The target was a protein containing a heavy-metal-associated (HMA) domain, and the binder was an antibody Fv.

Target sequence: MDGHGNTHRTGARPMSTTVFAVDGMSCGHCEKTVSAGLAVLPGVTAVTADAKAGRVTVTGDVDEAGVRAAVDEAGFVLTGRV

Starting design: VH: QVQLQESGPGLVKPSETLSLTCTVSGFILSLNALHWVRQAPGKGLEWLGVIFGLTVTDYNTPFTSRLTISVDTSKNQFSLKLSSVTAADTAVYYCARFFRGALAHWGQGTLVTVSS VL: EIVLTQSPDFQSVTPKEKVTITCRASQSVGRTLHWYQQKPDQSPKLLIKHASTLESGIPSRFSGSGSGTDFTLTINSLEAEDAATYYCQQTWSDDATFGQGTKLEIK

Predicted starting complex, target first:
Amino acid sequence: MDGHGNTHRTGARPMSTTVFAVDGMSCGHCEKTVSAGLAVLPGVTAVTADAKAGRVTVTGDVDEAGVRAAVDEAGFVLTGRV
Amino acid sequence: QVQLQESGPGLVKPSETLSLTCTVSGFILSLNALHWVRQAPGKGLEWLGVIFGLTVTDYNTPFTSRLTISVDTSKNQFSLKLSSVTAADTAVYYCARFFRGALAHWGQGTLVTVSS
Amino acid sequence: EIVLTQSPDFQSVTPKEKVTITCRASQSVGRTLHWYQQKPDQSPKLLIKHASTLESGIPSRFSGSGSGTDFTLTINSLEAEDAATYYCQQTWSDDATFGQGTKLEIK
């Protein structure tokens, strides 16, 4: 149990969900690559990638620039918010 | 520049565990999907499995009970362990990086022979 | 499991010929089928991804087509350096399986 509370946050809606448009995802392996990579970013509590829709849904207190960098590293392109 | 390099012992005794390491550079392990593929002498490519990021794995069905793929970010390495090997596991083993929808970057391969 | 079956297993070819290799999937893989070239004693090299997208640096004599279950790799005007084994791979399912390979040799 790590209940120290050293990371107390009043962030802008940690329960909020942001949907990003992402180009280049074609299959389940692409979905898993993006979701696993984004899950390690600070503030992220959940990620769902949908290659058919070209969308990635991120739950948590996230920075769009950080998400964009991680998506680019995985080989895809973040084109905006939905 | 992206590079992948397989390493490990070239000879493994039957019933033992085959252990290989892929050392990488030019990309961030935790943000990538990394595969192991093997090729028995004179045979085709056989997909073994993948690790997505640090911990999420999918293994080819015949290998689910024997195969472990793991990542060590401090060494820029990911690894393969295949337990209870037989002569049928003799192959060239490749590591590869999934990038933009396909296996775009490959190591040079390392031959592992399973023999007494 | 999705099984990929290539045809032919082997083909002896003459330079400047047009060569066609097929890959059939046991169930639909959409367009998530990729082609690799492997020359003797070398690692596989990505040629075509997503059925028809040519990878950077690959000569334009290579092309791919198809969707669903039937896919084709075409080499238009074969060169001697194209003697190799060709593999299709699907990444539609969690098991990213390969076809059994098609070996091209120069006659």
């Amino acid at each position: 149990m790590d209940g120290h509370g050293n990371t107390h946050r009043t962030g802008a809606r940690p329960m909020s969900t942001t949907v990003f448009a992402v180009d280049g995802m074609s299959c389940g392996h692409c979905e898993k690559t993006v979701s696993a990579g984004l899950a390690v970013l600070p503030g992220v509590t959940a990620v769902t990638a949908d290659a058919k829709a070209g969308r990635v849904t991120v739950t948590g207190d996230v920075d769009e620039a950080g998400v964009r960098a991680a998506v680019d590293e995985a080989g895809f392109v973040l084109t905006g918010r939905v | 520049q992206v590079q992948l390099q397989e390493s490990g012992p070239g000879l493994v005794k039957p019933s033992e565990t085959l252990s290989l390491t892929c050392t990488v550079s030019g990309f961030i392990l935790s943000l990538n999907a990394l595969h192991w593929v093997r090729q028995a002498p004179g045979k085709g490519l056989e997909w073994l499995g993948v690790i997505f990021g640090l911990t999420v794995t999918d293994y080819n069905t015949p290998f689910t009970s024997r195969l472990t793929i793991s990542v060590d970010t401090s060494k820029n390495q990911f690894s393969l362990k295949l337990s209870s090997v037989t002569a049928a596991d003799t192959a060239v083993y490749y590591c590869a990086r999934f990038f933009r929808g396909a296996l775009a970057h490959w190591g040079q391969g390392t031959l592992v022979t399973v023999s007494s | 499991e999705i099984v990929l079956t290539q045809s032919p297993d082997f083909q002896s070819v003459t330079p400047k010929e047009k060569v066609t290799i097929t890959c059939r999937a046991s169930q639909s893989v959409g367009r998530t089928l990729h082609w690799y070239q492997q020359k003797p004693d070398q690692s596989p090299k990505l040629l075509i991804k997503h059925a028809s997208t040519l990878e950077s640096g690959i000569p334009s004599r290579f092309s791919g087509s198809g969707s669903g279950t039937d896919f084709t790799l075409t080499i238009n005007s074969l060169e001697a350096e194209d003697a190799a084994t060709y593999y299709c791979q699907q990444t539609w399912s969690d098991d990213a399986t390969f076809g059994q390979g098609t070996k091209l040799e120069i006659k």

The site comprised helical target residues from His29 to Val40 and from Ala70 to Ala74, together with the loop residues Ser26, Cys27, Gly75 and Phe76. Numbering is sequential along each chain and follows no antibody convention. None of these antibodies was made or assayed; all structures and binding effects were computed. Each variant was built from, and compared with, the best design up to that point, termed the incumbent.

## Heavy-chain Phe52Tyr

Heavy-chain Phe52Tyr, in CDR-H2, was predicted to bind far better than the starting design and became the incumbent. Phenylalanine had rested against target His29, Lys32 and Thr33. Tyrosine kept those contacts and added a hydrogen bond to His29, suggesting that its hydroxyl found a polar partner without disturbing the ring's fit.

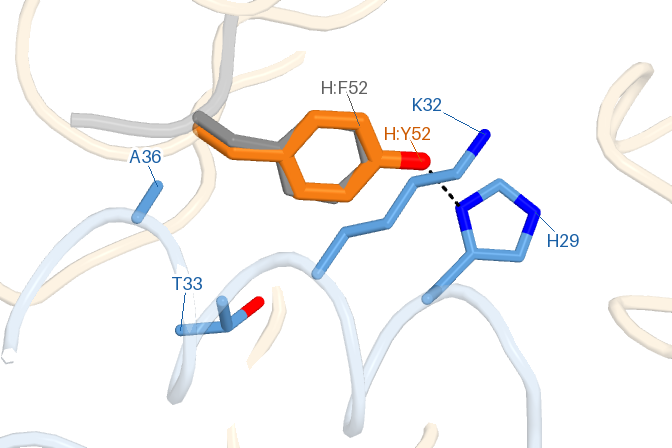
Heavy-chain Phe52Tyr, with the old side chain in gray, the new in orange, and target His29, Lys32, Thr33 and Ala36 in blue. Dashes in these pictures mark polar contacts in a single prediction; a bond that most other predictions lack is treated as absent in the text.

## Heavy-chain Tyr52Gln

With heavy-chain Tyr52Gln, predicted binding was far worse. Glutamine touched target Lys32 and Ala36 and hydrogen-bonded to Thr33, but lost contact with His29. A flexible amide apparently could not replace the broad aromatic surface.

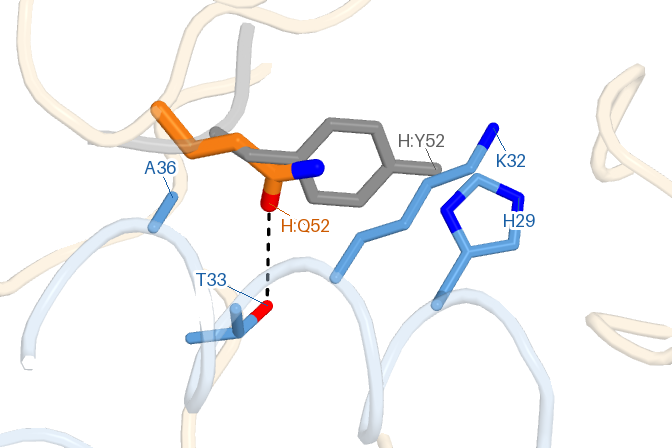
Heavy-chain Tyr52Gln beside target His29, Lys32, Thr33 and Ala36.

## Heavy-chain Phe98Leu/light-chain Thr91Val

Heavy-chain Phe98Leu/light-chain Thr91Val, in CDR-H3 and CDR-L3, left predicted binding about the same and was not retained. Leucine preserved the phenylalanine's contact with target His29 but not with Cys30. Valine settled against target Cys27, which threonine had only grazed. A loss and a gain may have cancelled, although the changes were not examined separately.

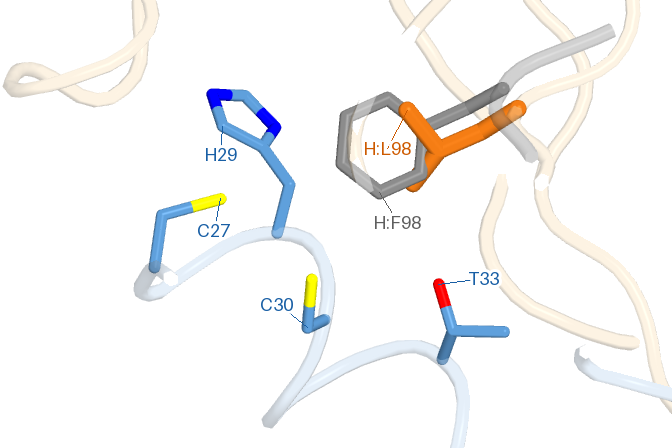
Heavy-chain Phe98Leu with target Cys27, His29, Cys30 and Thr33.

## Heavy-chain Tyr52Arg/Phe99Leu

The heavy-chain Tyr52Arg/Phe99Leu variant was predicted to bind far worse. In the incumbent, the tyrosine engaged target His29, Lys32 and Thr33, while the CDR-H3 phenylalanine covered target Ala74 and Gly75. The variant could not be placed reliably on the target, so its contacts were unknown, and this comparison could not apportion the loss between the changes.

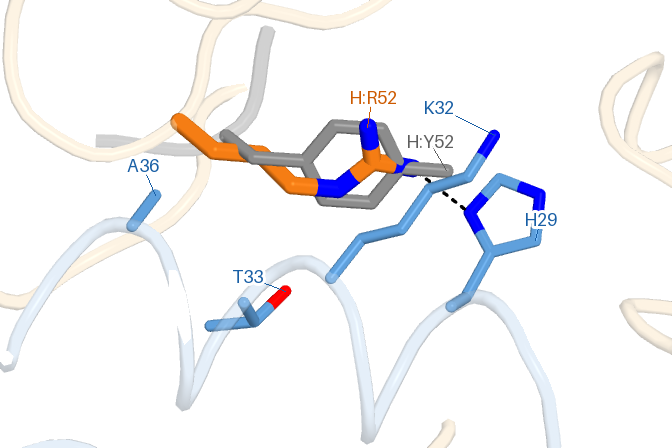
Heavy-chain Tyr52Arg, from the paired change, with target His29, Lys32, Thr33 and Ala36.

## Heavy-chain Ile28Arg

Heavy-chain Ile28Arg, in CDR-H1, worsened predicted binding. Like isoleucine, arginine lay against target Glu73 and hydrogen-bonded to it through the binder's backbone, and it also formed a salt bridge with that residue. However, hydrogen bonds were lost from heavy-chain Asn32 to target Glu73 and from the light-chain Asp94 backbone to target His29. These losses may have outweighed the new charge pair.

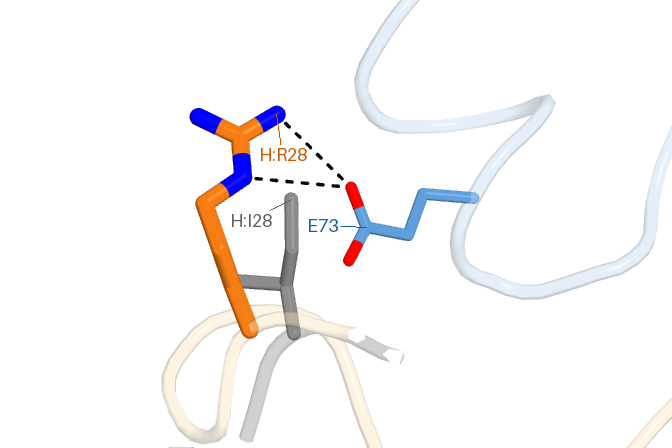
Heavy-chain Ile28Arg next to target Glu73.

## Heavy-chain Ile28Asn

The heavy-chain Ile28Asn variant was also predicted to bind worse. Its local contacts with target Glu73 persisted, but the light-chain Asp94 backbone again lost its hydrogen bond to target His29. Together with the arginine result, this suggested a preference for a nonpolar side chain here, perhaps to maintain the shape of the loop.

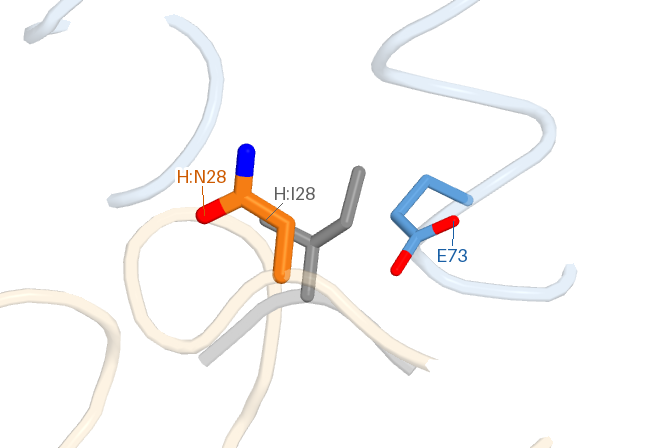
Heavy-chain Ile28Asn with target Glu73.

## Heavy-chain Gly101Glu

Predicted binding was worse after heavy-chain Gly101Glu in CDR-H3. Glycine had scarcely reached target Ser26 and Cys30, whereas glutamate pressed against Ser26 and hydrogen-bonded to it. Light-chain His50 lost its own hydrogen bond and packing with that serine, and heavy-chain Arg100 lost its bond to the target Gly75 backbone. The larger residue appeared to displace existing interactions.

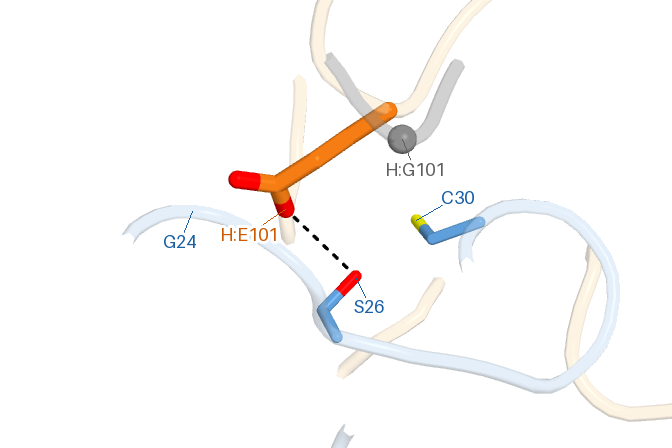
Heavy-chain Gly101Glu near target Gly24, Ser26 and Cys30.

## Light-chain Thr32Lys

Light-chain Thr32Lys, in CDR-L1, was predicted to bind far worse. Threonine had contacted target Ser26; lysine reached both Ser26 and Cys27 and hydrogen-bonded to the Ser26 backbone. These contacts did not explain the result, though confining a long, charged side chain at the interface may have been costly.

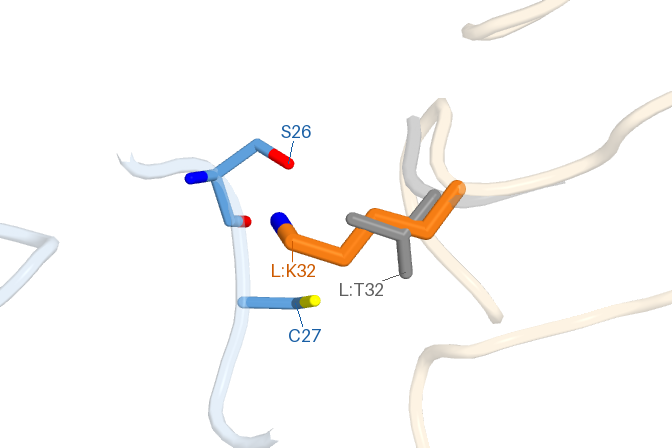
Light-chain Thr32Lys alongside target Ser26 and Cys27.

## Heavy-chain Phe99Tyr

Heavy-chain Phe99Tyr made no appreciable difference to predicted binding, and phenylalanine was kept. Either ring lay over target Ala74 and Gly75. The hydroxyl gained no hydrogen bond to the target, which plausibly distinguished this change from the same substitution at heavy-chain position 52.

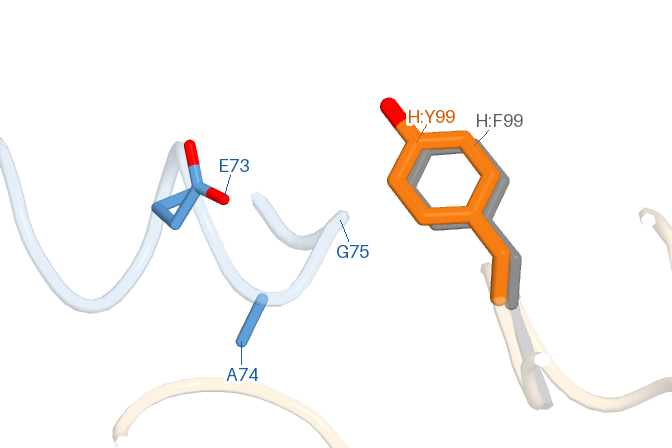
Heavy-chain Phe99Tyr with target Glu73, Ala74 and Gly75.

## Heavy-chain Phe98Asn

The variant carrying heavy-chain Phe98Asn was predicted to bind worse. Phenylalanine had sat against target His29 and Cys30, while asparagine made no persistent contact with the target. The small polar side chain probably left this patch of helix without its hydrophobic cover.

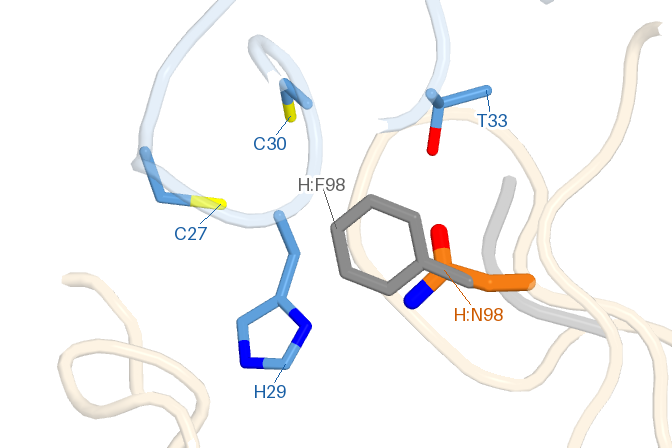
Heavy-chain Phe98Asn and target Cys27, His29, Cys30 and Thr33.

## Heavy-chain Val56Tyr

Heavy-chain Val56Tyr, in CDR-H2, gave worse predicted binding. Valine had only brushed target Ala36, and tyrosine extended to lie against target Lys32. The added contact offered no explanation for the decline, although the bulky ring may have been difficult to accommodate.

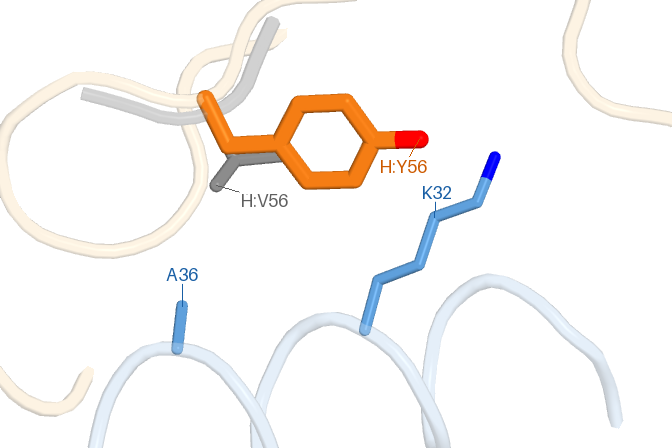
Heavy-chain Val56Tyr beside target Lys32 and Ala36.

## Heavy-chain Tyr52Arg

On its own, heavy-chain Tyr52Arg was predicted to bind far worse. It removed the ring that spanned target His29, Lys32 and Thr33, and no dependable bound arrangement emerged. This change was therefore sufficient for a large loss without heavy-chain Phe99Leu. Repulsion from target Lys32 may have compounded the loss of aromatic packing.

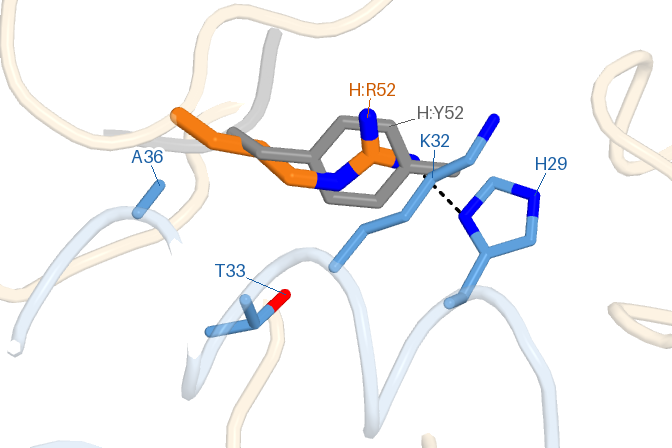
The single change heavy-chain Tyr52Arg with target His29, Lys32, Thr33 and Ala36.

## Heavy-chain Arg100Ser

Heavy-chain Arg100Ser, in CDR-H3, was predicted to bind better and joined heavy-chain Tyr52 in the incumbent. Serine retained arginine's packing against target Gly75 and the hydrogen bond to its backbone, and added a backbone-to-backbone bond with target Ala74. Nearby, target Glu73 gained a salt bridge with heavy-chain Arg97 and contact with heavy-chain Phe99. The smaller side chain probably allowed the loop to sit closer to the end of the helix.

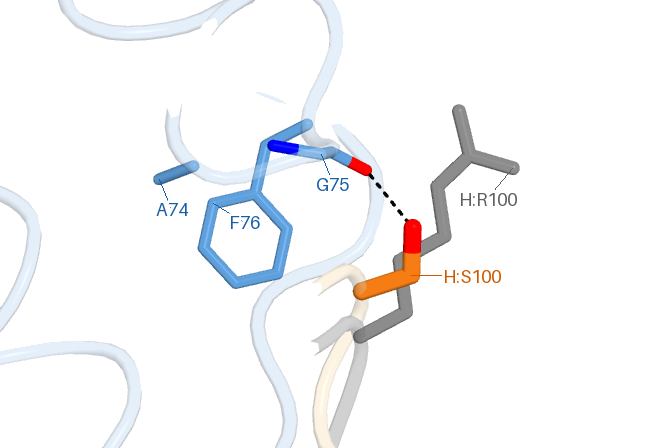
Heavy-chain Arg100Ser next to target Ala74, Gly75 and Phe76.

## Heavy-chain Arg97Tyr

Against the new incumbent, heavy-chain Arg97Tyr in CDR-H3 was predicted to bind worse. Tyrosine maintained the hydrogen bond to the target Glu73 backbone but, being neutral, could not form the salt bridge. New packing of heavy-chain Asn32 against target Glu73, and of heavy-chain Trp47 against target His29, apparently did not compensate for the missing charge.

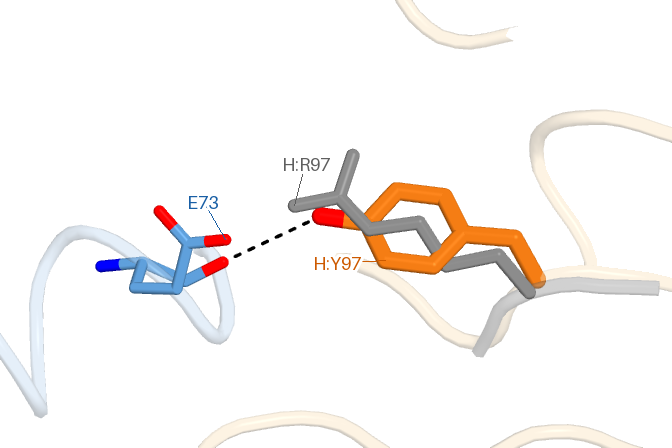
Heavy-chain Arg97Tyr with target Glu73.

## Heavy-chain Leu34Val/light-chain Thr91Leu

Heavy-chain Leu34Val/light-chain Thr91Leu yielded better predicted binding, and both changes were carried forward. Neither residue at heavy-chain position 34, in CDR-H1, touched the target consistently. The light-chain leucine rested on target His29, where threonine had made only marginal contact. Heavy-chain Trp47, in the framework, also met that histidine, heavy-chain Phe98 reached target Thr33, and light-chain Thr32 shifted from target Ser26 to Cys27. Closer hydrophobic enclosure of the histidine was a plausible cause, but neither change could be credited individually.

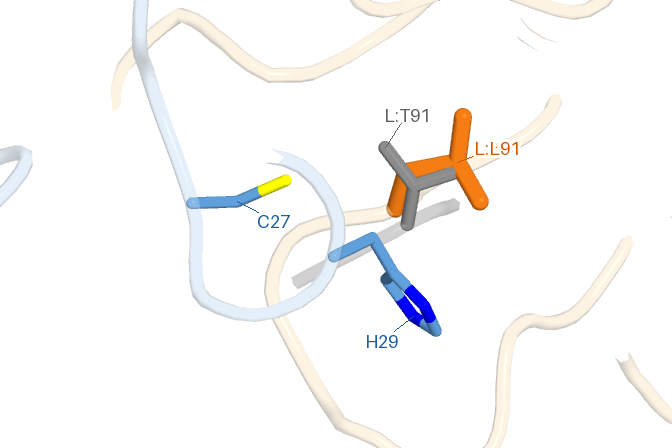
Light-chain Thr91Leu beside target Cys27 and His29.

## Heavy-chain Leu31Tyr

With heavy-chain Leu31Tyr, in CDR-H1, predicted binding was essentially unchanged, and the incumbent stood. Tyrosine reproduced leucine's contacts with target Gly37, Ala70 and Glu73 and extended to target Leu41. Leucine seemingly already covered the useful part of this surface.

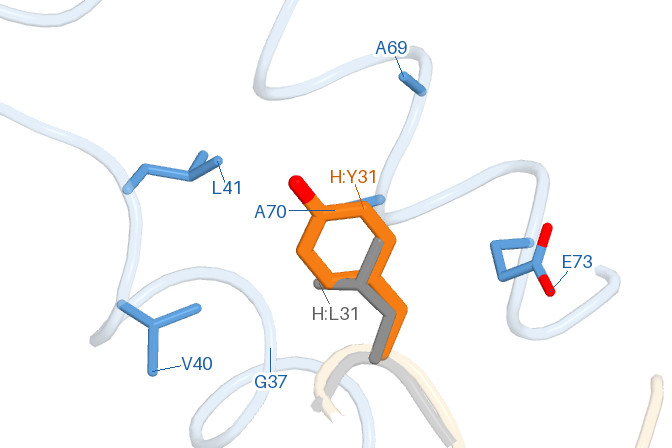
Heavy-chain Leu31Tyr among target Gly37, Val40, Leu41, Ala69, Ala70 and Glu73.

## Heavy-chain Phe98Tyr

Heavy-chain Phe98Tyr was predicted to bind worse. The ring still contacted target His29, Cys30 and Thr33, and a hydrogen bond formed with the Cys30 backbone. The contacts alone did not account for the loss; removing water from the hydroxyl may have cost more than the bond returned.

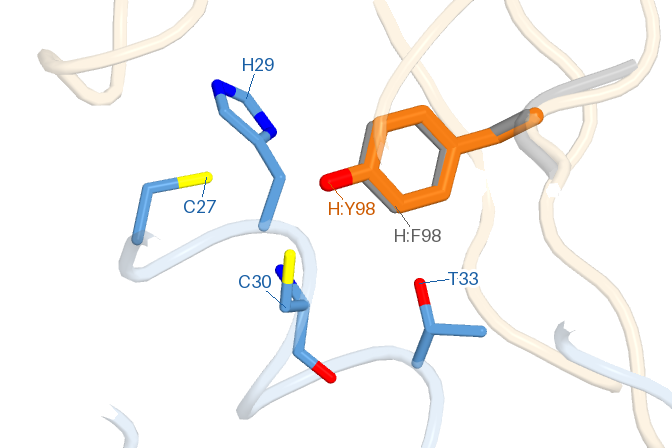
Heavy-chain Phe98Tyr with target Cys27, His29, Cys30 and Thr33.

## The resulting design and the preferences of the site

The best design combined heavy-chain Leu34Val/Phe52Tyr/Arg100Ser with light-chain Thr91Leu. It was predicted to bind far better than the starting design, with a confidently modelled interface.

Final design: VH: QVQLQESGPGLVKPSETLSLTCTVSGFILSLNAVHWVRQAPGKGLEWLGVIYGLTVTDYNTPFTSRLTISVDTSKNQFSLKLSSVTAADTAVYYCARFFSGALAHWGQGTLVTVSS VL: EIVLTQSPDFQSVTPKEKVTITCRASQSVGRTLHWYQQKPDQSPKLLIKHASTLESGIPSRFSGSGSGTDFTLTINSLEAEDAATYYCQQLWSDDATFGQGTKLEIK

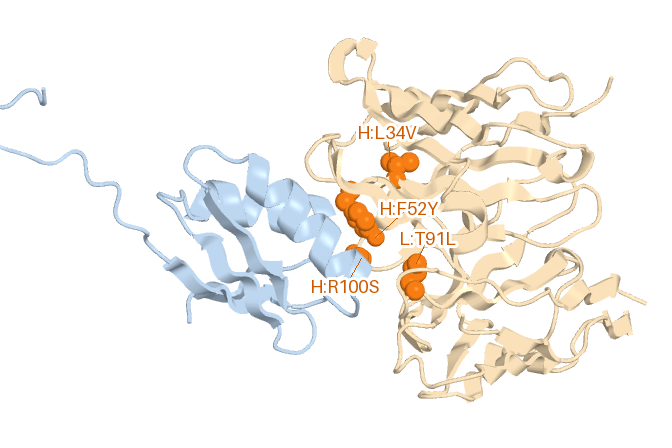
The whole final complex, with the target in pale blue, the binder in pale orange, and side chains differing from the start as orange spheres.

Around target His29, the predictions favored an aromatic and hydrophobic enclosure with well-placed hydrogen bonds. Heavy-chain position 52 did best with tyrosine, which supplied both a ring and a hydroxyl, whereas heavy-chain position 98 preferred a nonpolar residue such as phenylalanine. Heavy-chain Trp47 and light-chain Leu91 completed the enclosure, the latter assessed only alongside heavy-chain Val34. The backbones of light-chain Ser93 and Asp94 hydrogen-bonded to the histidine, and the acidic side chains of heavy-chain Asp58 and light-chain Asp94 paired with target Lys32.

Along target Glu73 to Gly75, the predictions favored a heavy chain with nonpolar Ile28, small Ser100 and basic Arg97, although the final model showed the arginine's hydrogen bond without its salt bridge. Heavy-chain Asn32 provided another polar partner for the glutamate, and heavy-chain Leu31 and Phe99 supplied packing, each tolerating tyrosine without benefit.

The predictions disfavored removing the ring at heavy-chain position 52, introducing polar groups at heavy-chain positions 28 and 98, and placing bulky or charged residues at heavy-chain Val56, heavy-chain Gly101 or light-chain Thr32. Several of these changes added a hydrogen bond or salt bridge yet worsened predicted binding, so a new contact appeared useful only where the side chain suited its surroundings and preserved the interactions of its neighbors.